Biochemist: One methionine stands out at this site, on a target loop with several binder side chains gathered around it. The target is an NAD(P)H-dependent oxidoreductase from Faecalicoccus pleomorphus, or possibly one domain of it.

Target: MKKILFIVGSLRKNGFNEQLAKKTEELIGENAQVEYLDWSKVPFFNQDLEANLPVEVQEVKDKVRESDALWIFTPEYNHQIPGPLKNLLDWLSRGAPSVLKDKKVTFSAAGGGSGGANVRDLMMLLLNQMMMDTMNMPNTGIQISMEGFKTGQLVIEGLPLNQLKRQVKAFLDYIA

Starting 77-residue minibinder: MKKIIKMAHKAVKFVVGLRLSKNEEEKIARAKKFRKDIKNLSKEEKKAVLKEALEMMRDDEEKYKEEIEILKKVLSE

This is the structural model for those sequences.
Amino acid sequence: MKKILFIVGSLRKNGFNEQLAKKTEELIGENAQVEYLDWSKVPFFNQDLEANLPVEVQEVKDKVRESDALWIFTPEYNHQIPGPLKNLLDWLSRGAPSVLKDKKVTFSAAGGGSGGANVRDLMMLLLNQMMMDTMNMPNTGIQISMEGFKTGQLVIEGLPLNQLKRQVKAFLDYIA
Amino acid sequence: MKKIIKMAHKAVKFVVGLRLSKNEEEKIARAKKFRKDIKNLSKEEKKAVLKEALEMMRDDEEKYKEEIEILKKVLSE
């Protein structure tokens, strides 16, 4: 059974991208093992620290190395990749070879207006530059409605739900 | 792993790569690599690859319209 490491790209408890990740895990069901990466204590990237790698960085590198694939769930802040998520990915990209090289990955976004259309494009660019084996499409963007923003609940139904189901099926085939 | 599906993912990577290319030289290099990847596919296999790639991209077709037209041309050669 393949192990997919979920990276929820925001640390806010019960945030929209955590909810998207939980729905995705539900749709995966018994077809893969899902594990959530705990990256909350990863320090700011600093090249001076590479000679004596912080234990928190070593731990996340080990989890990535042990996984068969990654699934990144990212918010879109200022049309960009969130700073903390980018920081995590910068750490993971260090090394020769990095734990990211040729690692299979896909991504999804819960965001405003366009369902994270900008951050999803930026993920394609970034993960390609990091030499990952990226399943770029299908990918899923979920628009957070005004009501969802007020209640804090992510609604995944209709066409977006069907797209997420397609992404799940495609990624399970991709990593098989 | 199904040969057609695996090649369709390479077709999607080609389309995305064209959009991410900095200049014409990078686009030419990506096209050269993709032509090598599909070199031994039959006409029927190329048609199947296109069908699968378009399905993978169906929610993004308008966004990648120009790159998809290039994909169609390369798969029809």

Structural biologist: That methionine is M137. Every residue we mention numbered above 100 is the target's, and the rest are the binder's. All structures and binding effects here are computed, with none measured in a laboratory.

Biochemist: In the binder's first helix, K13 forms a salt bridge with D133 and a hydrogen bond to the T134 backbone. Would K13R be worth keeping?

Structural biologist: Yes, predicted binding improves, and this design becomes the running best. Arginine keeps the backbone bond but gives up the salt bridge. Its broad guanidinium group may suit this loop, though the contacts don't explain the gain.

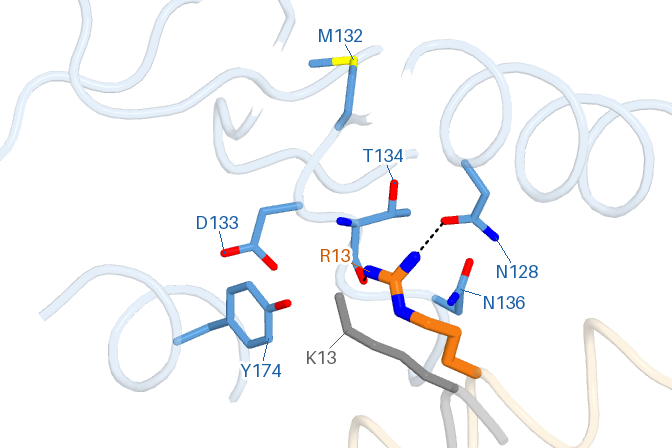
K13R near target N128, M132, D133 and T134, with the old side chain gray, the new one orange and target residues blue. Each close-up shows one of several predicted models, with close polar atoms joined by dashes; the text goes by what most predictions agree on, which may be fewer bonds.

Biochemist: E55, in helix 3, makes a backbone hydrogen bond to R166. Judge E55Y: does binding drop?

Structural biologist: Yes, in the model it drops. Tyrosine only grazes R166, and the bond is gone. Removing a negative charge beside an arginine probably contributes.

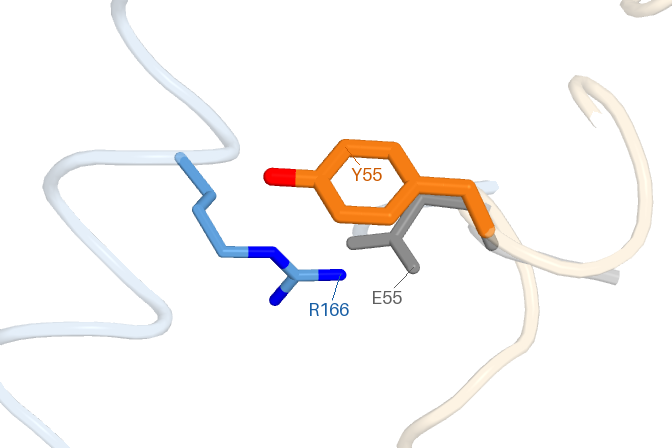
E55Y beside target R166.

Biochemist: M56 in helix 3 brushes M137, P138 and R166, while Y64 in helix 4 rests on M137 and hydrogen-bonds to D121. Would M56Y with Y64E lose grip?

Structural biologist: Yes, the predicted grip loosens sharply, and the binder has no reliable placement. Tyrosine might crowd position 56, or glutamate might be repelled by D121, but the two effects can't be separated.

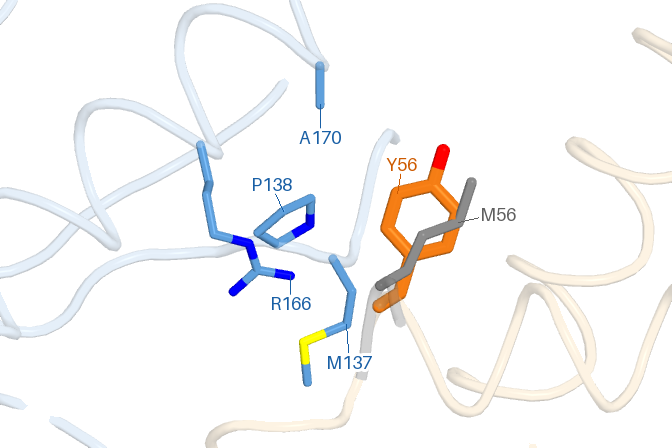
M56Y with target M137, P138, R166 and A170.

Biochemist: M1, at the binder's tip, touches Y174, and L20 in helix 1 lies against M124 and L125. How does M1A with L20P compare with the running best?

Structural biologist: Its predicted affinity falls short. Alanine makes no lasting contact, and proline retains only L125. Proline also tends to disrupt helices, though either mutation could be responsible.

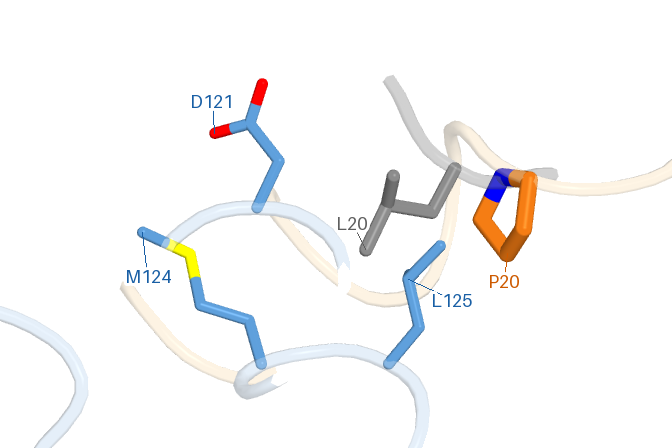
L20P with target D121, M124 and L125.

Biochemist: Take L20 again, on M124 and L125, and D60, a loop residue against M137. Does L20K with D60F make the association less stable?

Structural biologist: No, it is predicted to become more stable, and both mutations join the running best. K20 still leans on L125, while F60 covers M137 and reaches N139. R13 trades its T134 bond for packing on N128. An aromatic ring plausibly suits methionine better than a carboxylate does, but neither mutation can take sole credit.

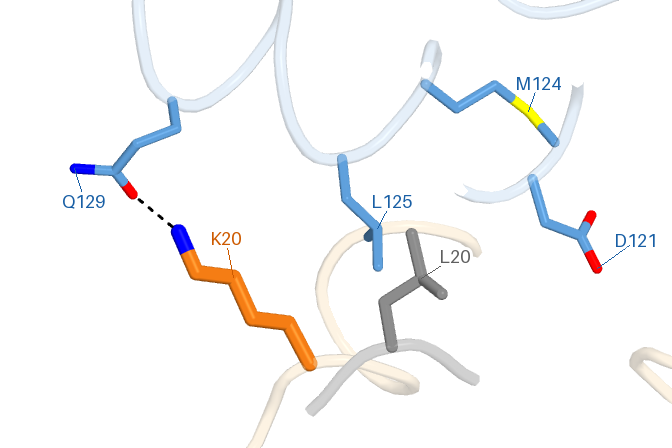
L20K with target D121, M124, L125 and Q129.

Biochemist: H9, in helix 1, nestles against M135 and Y174. Would H9Q be worth adopting?

Structural biologist: No, predicted binding declines steeply, and the model can't place the binder with confidence. Glutamine can hydrogen-bond much as histidine does, so I infer that the flat ring is what those neighbours favor.

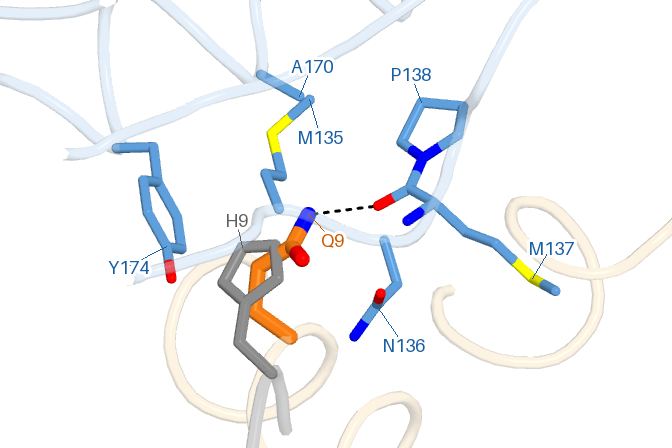
H9Q near target M135, N136, M137, P138 and Y174.

Biochemist: E55 now has a salt bridge to R166 as well as its backbone bond. Does binding drop with E55L?

Structural biologist: Yes, the prediction drops a long way. Leucine has no stable hold on the target, and new packing between M56 and P138 doesn't compensate. Tyrosine and leucine both lack the negative charge, which is probably what R166 calls for.

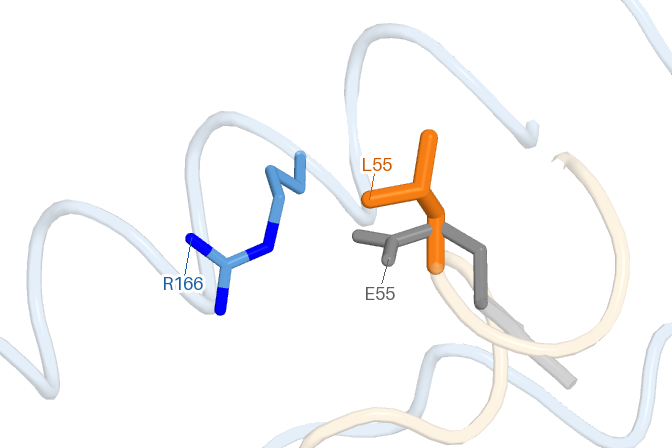
E55L beside target R166.

Biochemist: K63, in helix 4, lies against D121 and forms a salt bridge with it. Would K63R loosen the grip?

Structural biologist: No, the modelled grip tightens, making this the running best. Arginine preserves the D121 contacts, packs on A117 and hydrogen-bonds to N118, while Y64 also settles against D121. Greater reach and extra hydrogen-bond donors likely let it engage more of that target helix.

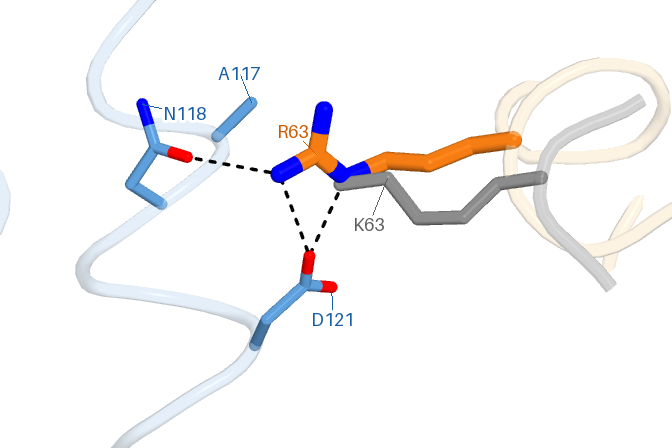
K63R with target A117, N118 and D121.

Biochemist: In helix 1, V12 touches M137, while K20 rests on L125 and now hydrogen-bonds to Q129. Where does V12I with K20L stand against the running best?

Structural biologist: Far below it in predicted affinity. I12 adds contact with N136, and L20 touches L125, N128 and Q129 without the hydrogen bond. R13 leaves N128 for D133, T134 and Y174, and M1 lets go of Y174. The helix seems to sit differently, but I can't assign that to one mutation.

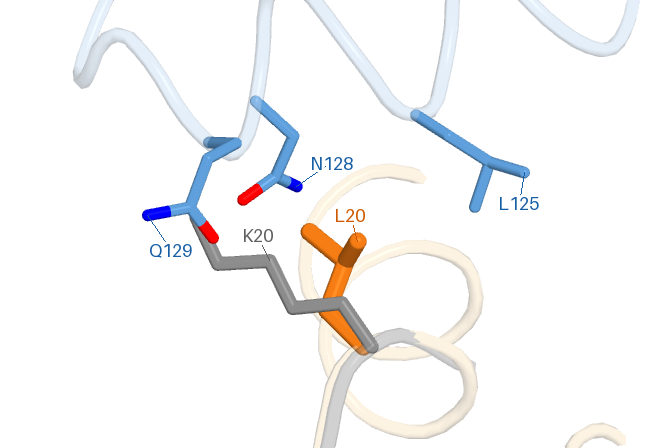
K20L with target L125, N128 and Q129, the old binder laid onto the new pose.

Biochemist: Now K20L, at that same L125 and Q129 contact, comes with N40D, on a loop with no regular target contact. Is the association less stable?

Structural biologist: Yes, much less stable in the prediction. D40 stays clear of the target, and L20 again touches L125, N128 and Q129. R13 shifts from N128 to D133 and T134, and V12 slips from M137 to N136. That rearrangement may be the cost, though its cause is uncertain.

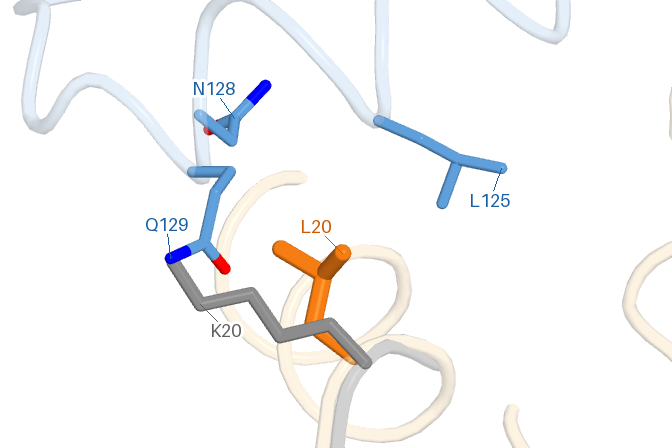
K20L beside target L125, N128 and Q129, with the old binder superimposed on the new pose.

Biochemist: M7 is in helix 1 but doesn't engage the target. Would M7E be worth keeping, paired with K20L at the L125 and Q129 contact?

Structural biologist: Not especially; predicted binding barely changes, so the running best stays. E7 finds no partner, and L20 touches only L125. Binder R19 gains a salt bridge to D121 and packing on L125, perhaps offsetting losses that include D59's bridge to R166. So losing the Q129 bond isn't always costly, and leucine's effect seems to depend on context.

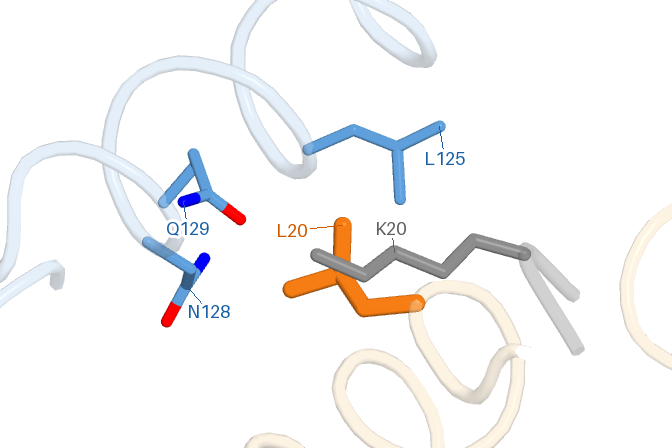
K20L near target L125, N128 and Q129.

Biochemist: Y64 hydrogen-bonds to D121 and packs against D121, M124 and M137. Judge Y64F: does binding fall?

Structural biologist: Yes, the computed binding falls. The ring stays on both methionines, but the D121 contacts go with the hydroxyl, and neighbouring R63 loses its N118 bond. Tyrosine apparently serves both the greasy patch and its polar rim.

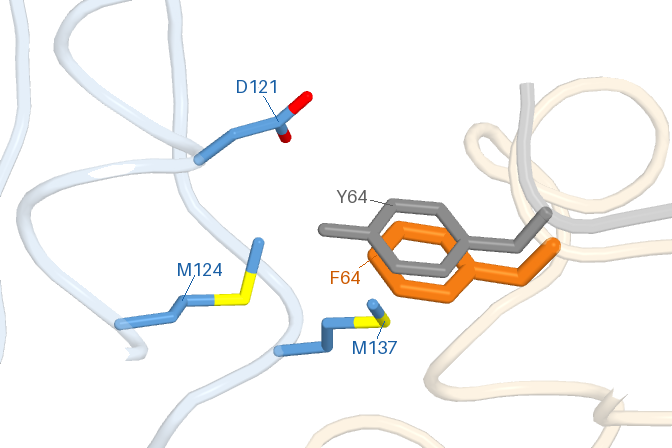
Y64F with target D121, M124 and M137.

Biochemist: D59, in the loop after helix 3, has a hydrogen bond to Q163 and a salt bridge to R166. Would the D59Q variant lose grip?

Structural biologist: Yes, its predicted grip is far looser. Glutamine merely rests on Q163, and R58 stops packing against R166. As at position 55, an acid seems to be the preferred partner for this arginine.

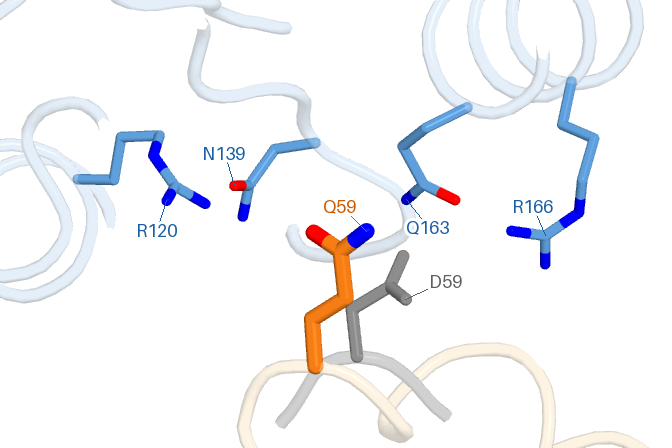
D59Q with target R120, N139, Q163 and R166.

Biochemist: E61, in helix 4, has no consistent target contact. How does E61G compare with the running best?

Structural biologist: It matches closely in predicted affinity and isn't carried forward. Glycine makes no contact either, and nearby packing shifts only a little. This side chain probably contributes little to the interface.

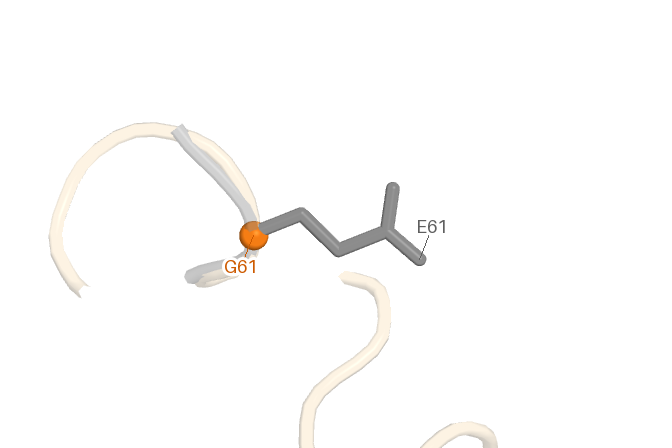
E61G, with no target residue close enough to draw.

Biochemist: R63 spans A117, N118 and D121. Does R63Q destabilize the association?

Structural biologist: Yes, the modelled association is much less stable. Glutamine manages a hydrogen bond to D121 but loses the salt bridge and the other partners. Together with the lysine result, that suggests positive charge matters here and arginine's reach adds to it.

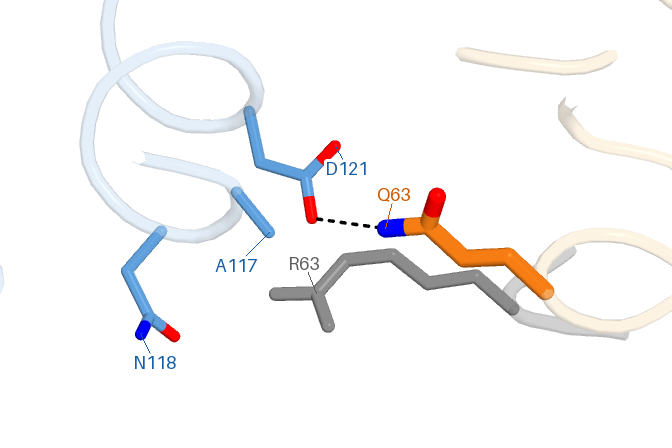
R63Q with target A117, N118 and D121.

Biochemist: Loop residue R58 packs against R166, putting two positive charges close together. Would R58G be worth keeping?

Structural biologist: No, predicted binding declines. Glycine loses the contact, and R13 moves from N128 and M132 to T134 and Y174. Arginines can stack despite their charge, especially with acids nearby, so the packing may outweigh the repulsion. Glycine could also make the loop too flexible.

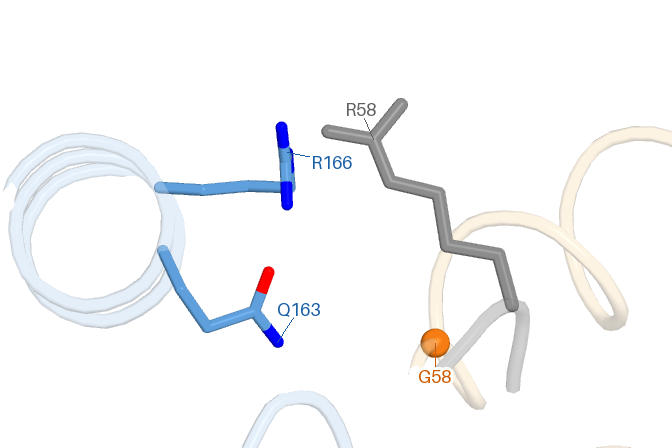
R58G near target Q163 and R166.

Biochemist: Consider N40D alone, on that loop with no regular target contact. Does binding drop?

Structural biologist: No, it holds steady in the prediction, and the running best is unchanged. Aspartate doesn't engage the target either. That points toward K20L in their earlier joint decline, although K20L was tolerated alongside M7E.

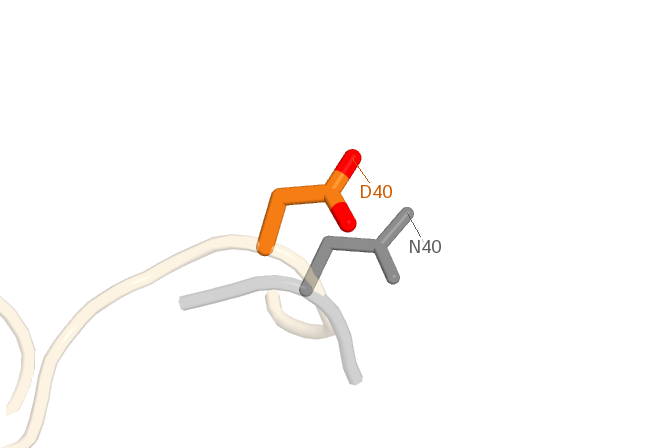
N40D, with no target residue near enough to be shown.

Biochemist: Which design is best overall?

Structural biologist: The one carrying K13R, L20K, D60F and K63R. It is predicted to bind far better than the start, with a confidently modelled interface.

Final sequence: MKKIIKMAHKAVRFVVGLRKSKNEEEKIARAKKFRKDIKNLSKEEKKAVLKEALEMMRDFEERYKEEIEILKKVLSE

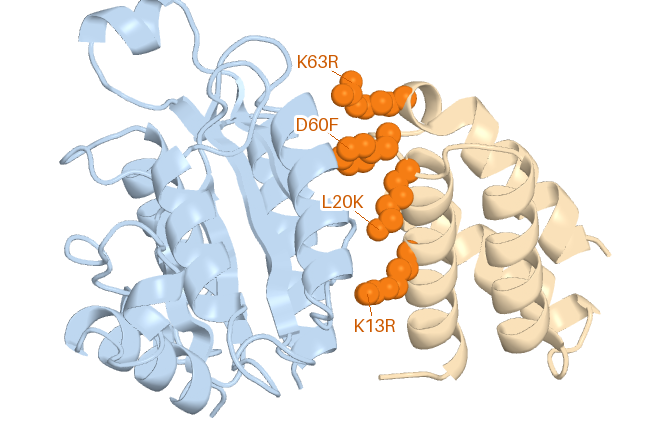
The final complex, with the target pale blue, the binder pale orange and side chains that differ from the start as orange spheres.

Biochemist: What does this target want from a binder?

Structural biologist: The predictions favor a nonpolar cover for M137, supplied by V12, M56, M57, F60 and Y64, with V16 on neighbouring M124. They favor histidine's ring at position 9, against M135 and Y174. Around that centre, they favor acids at 55 and 59 facing R166, with R58 packed alongside, and arginine at 63 plus tyrosine's hydroxyl at 64 facing D121. Arginine is preferred over lysine at 13. Lysine at 20 and phenylalanine at 60 are supported as a pair, with their separate contributions unresolved.

The changes to avoid, on these predictions, are neutralizing the charged partners of R166 or D121, removing the ring at 9 or the hydroxyl at 64, and putting glycine at 58. Returning to leucine at 20 looks risky, while the mutations at 40 and 61, away from the interface, offer no predicted gain.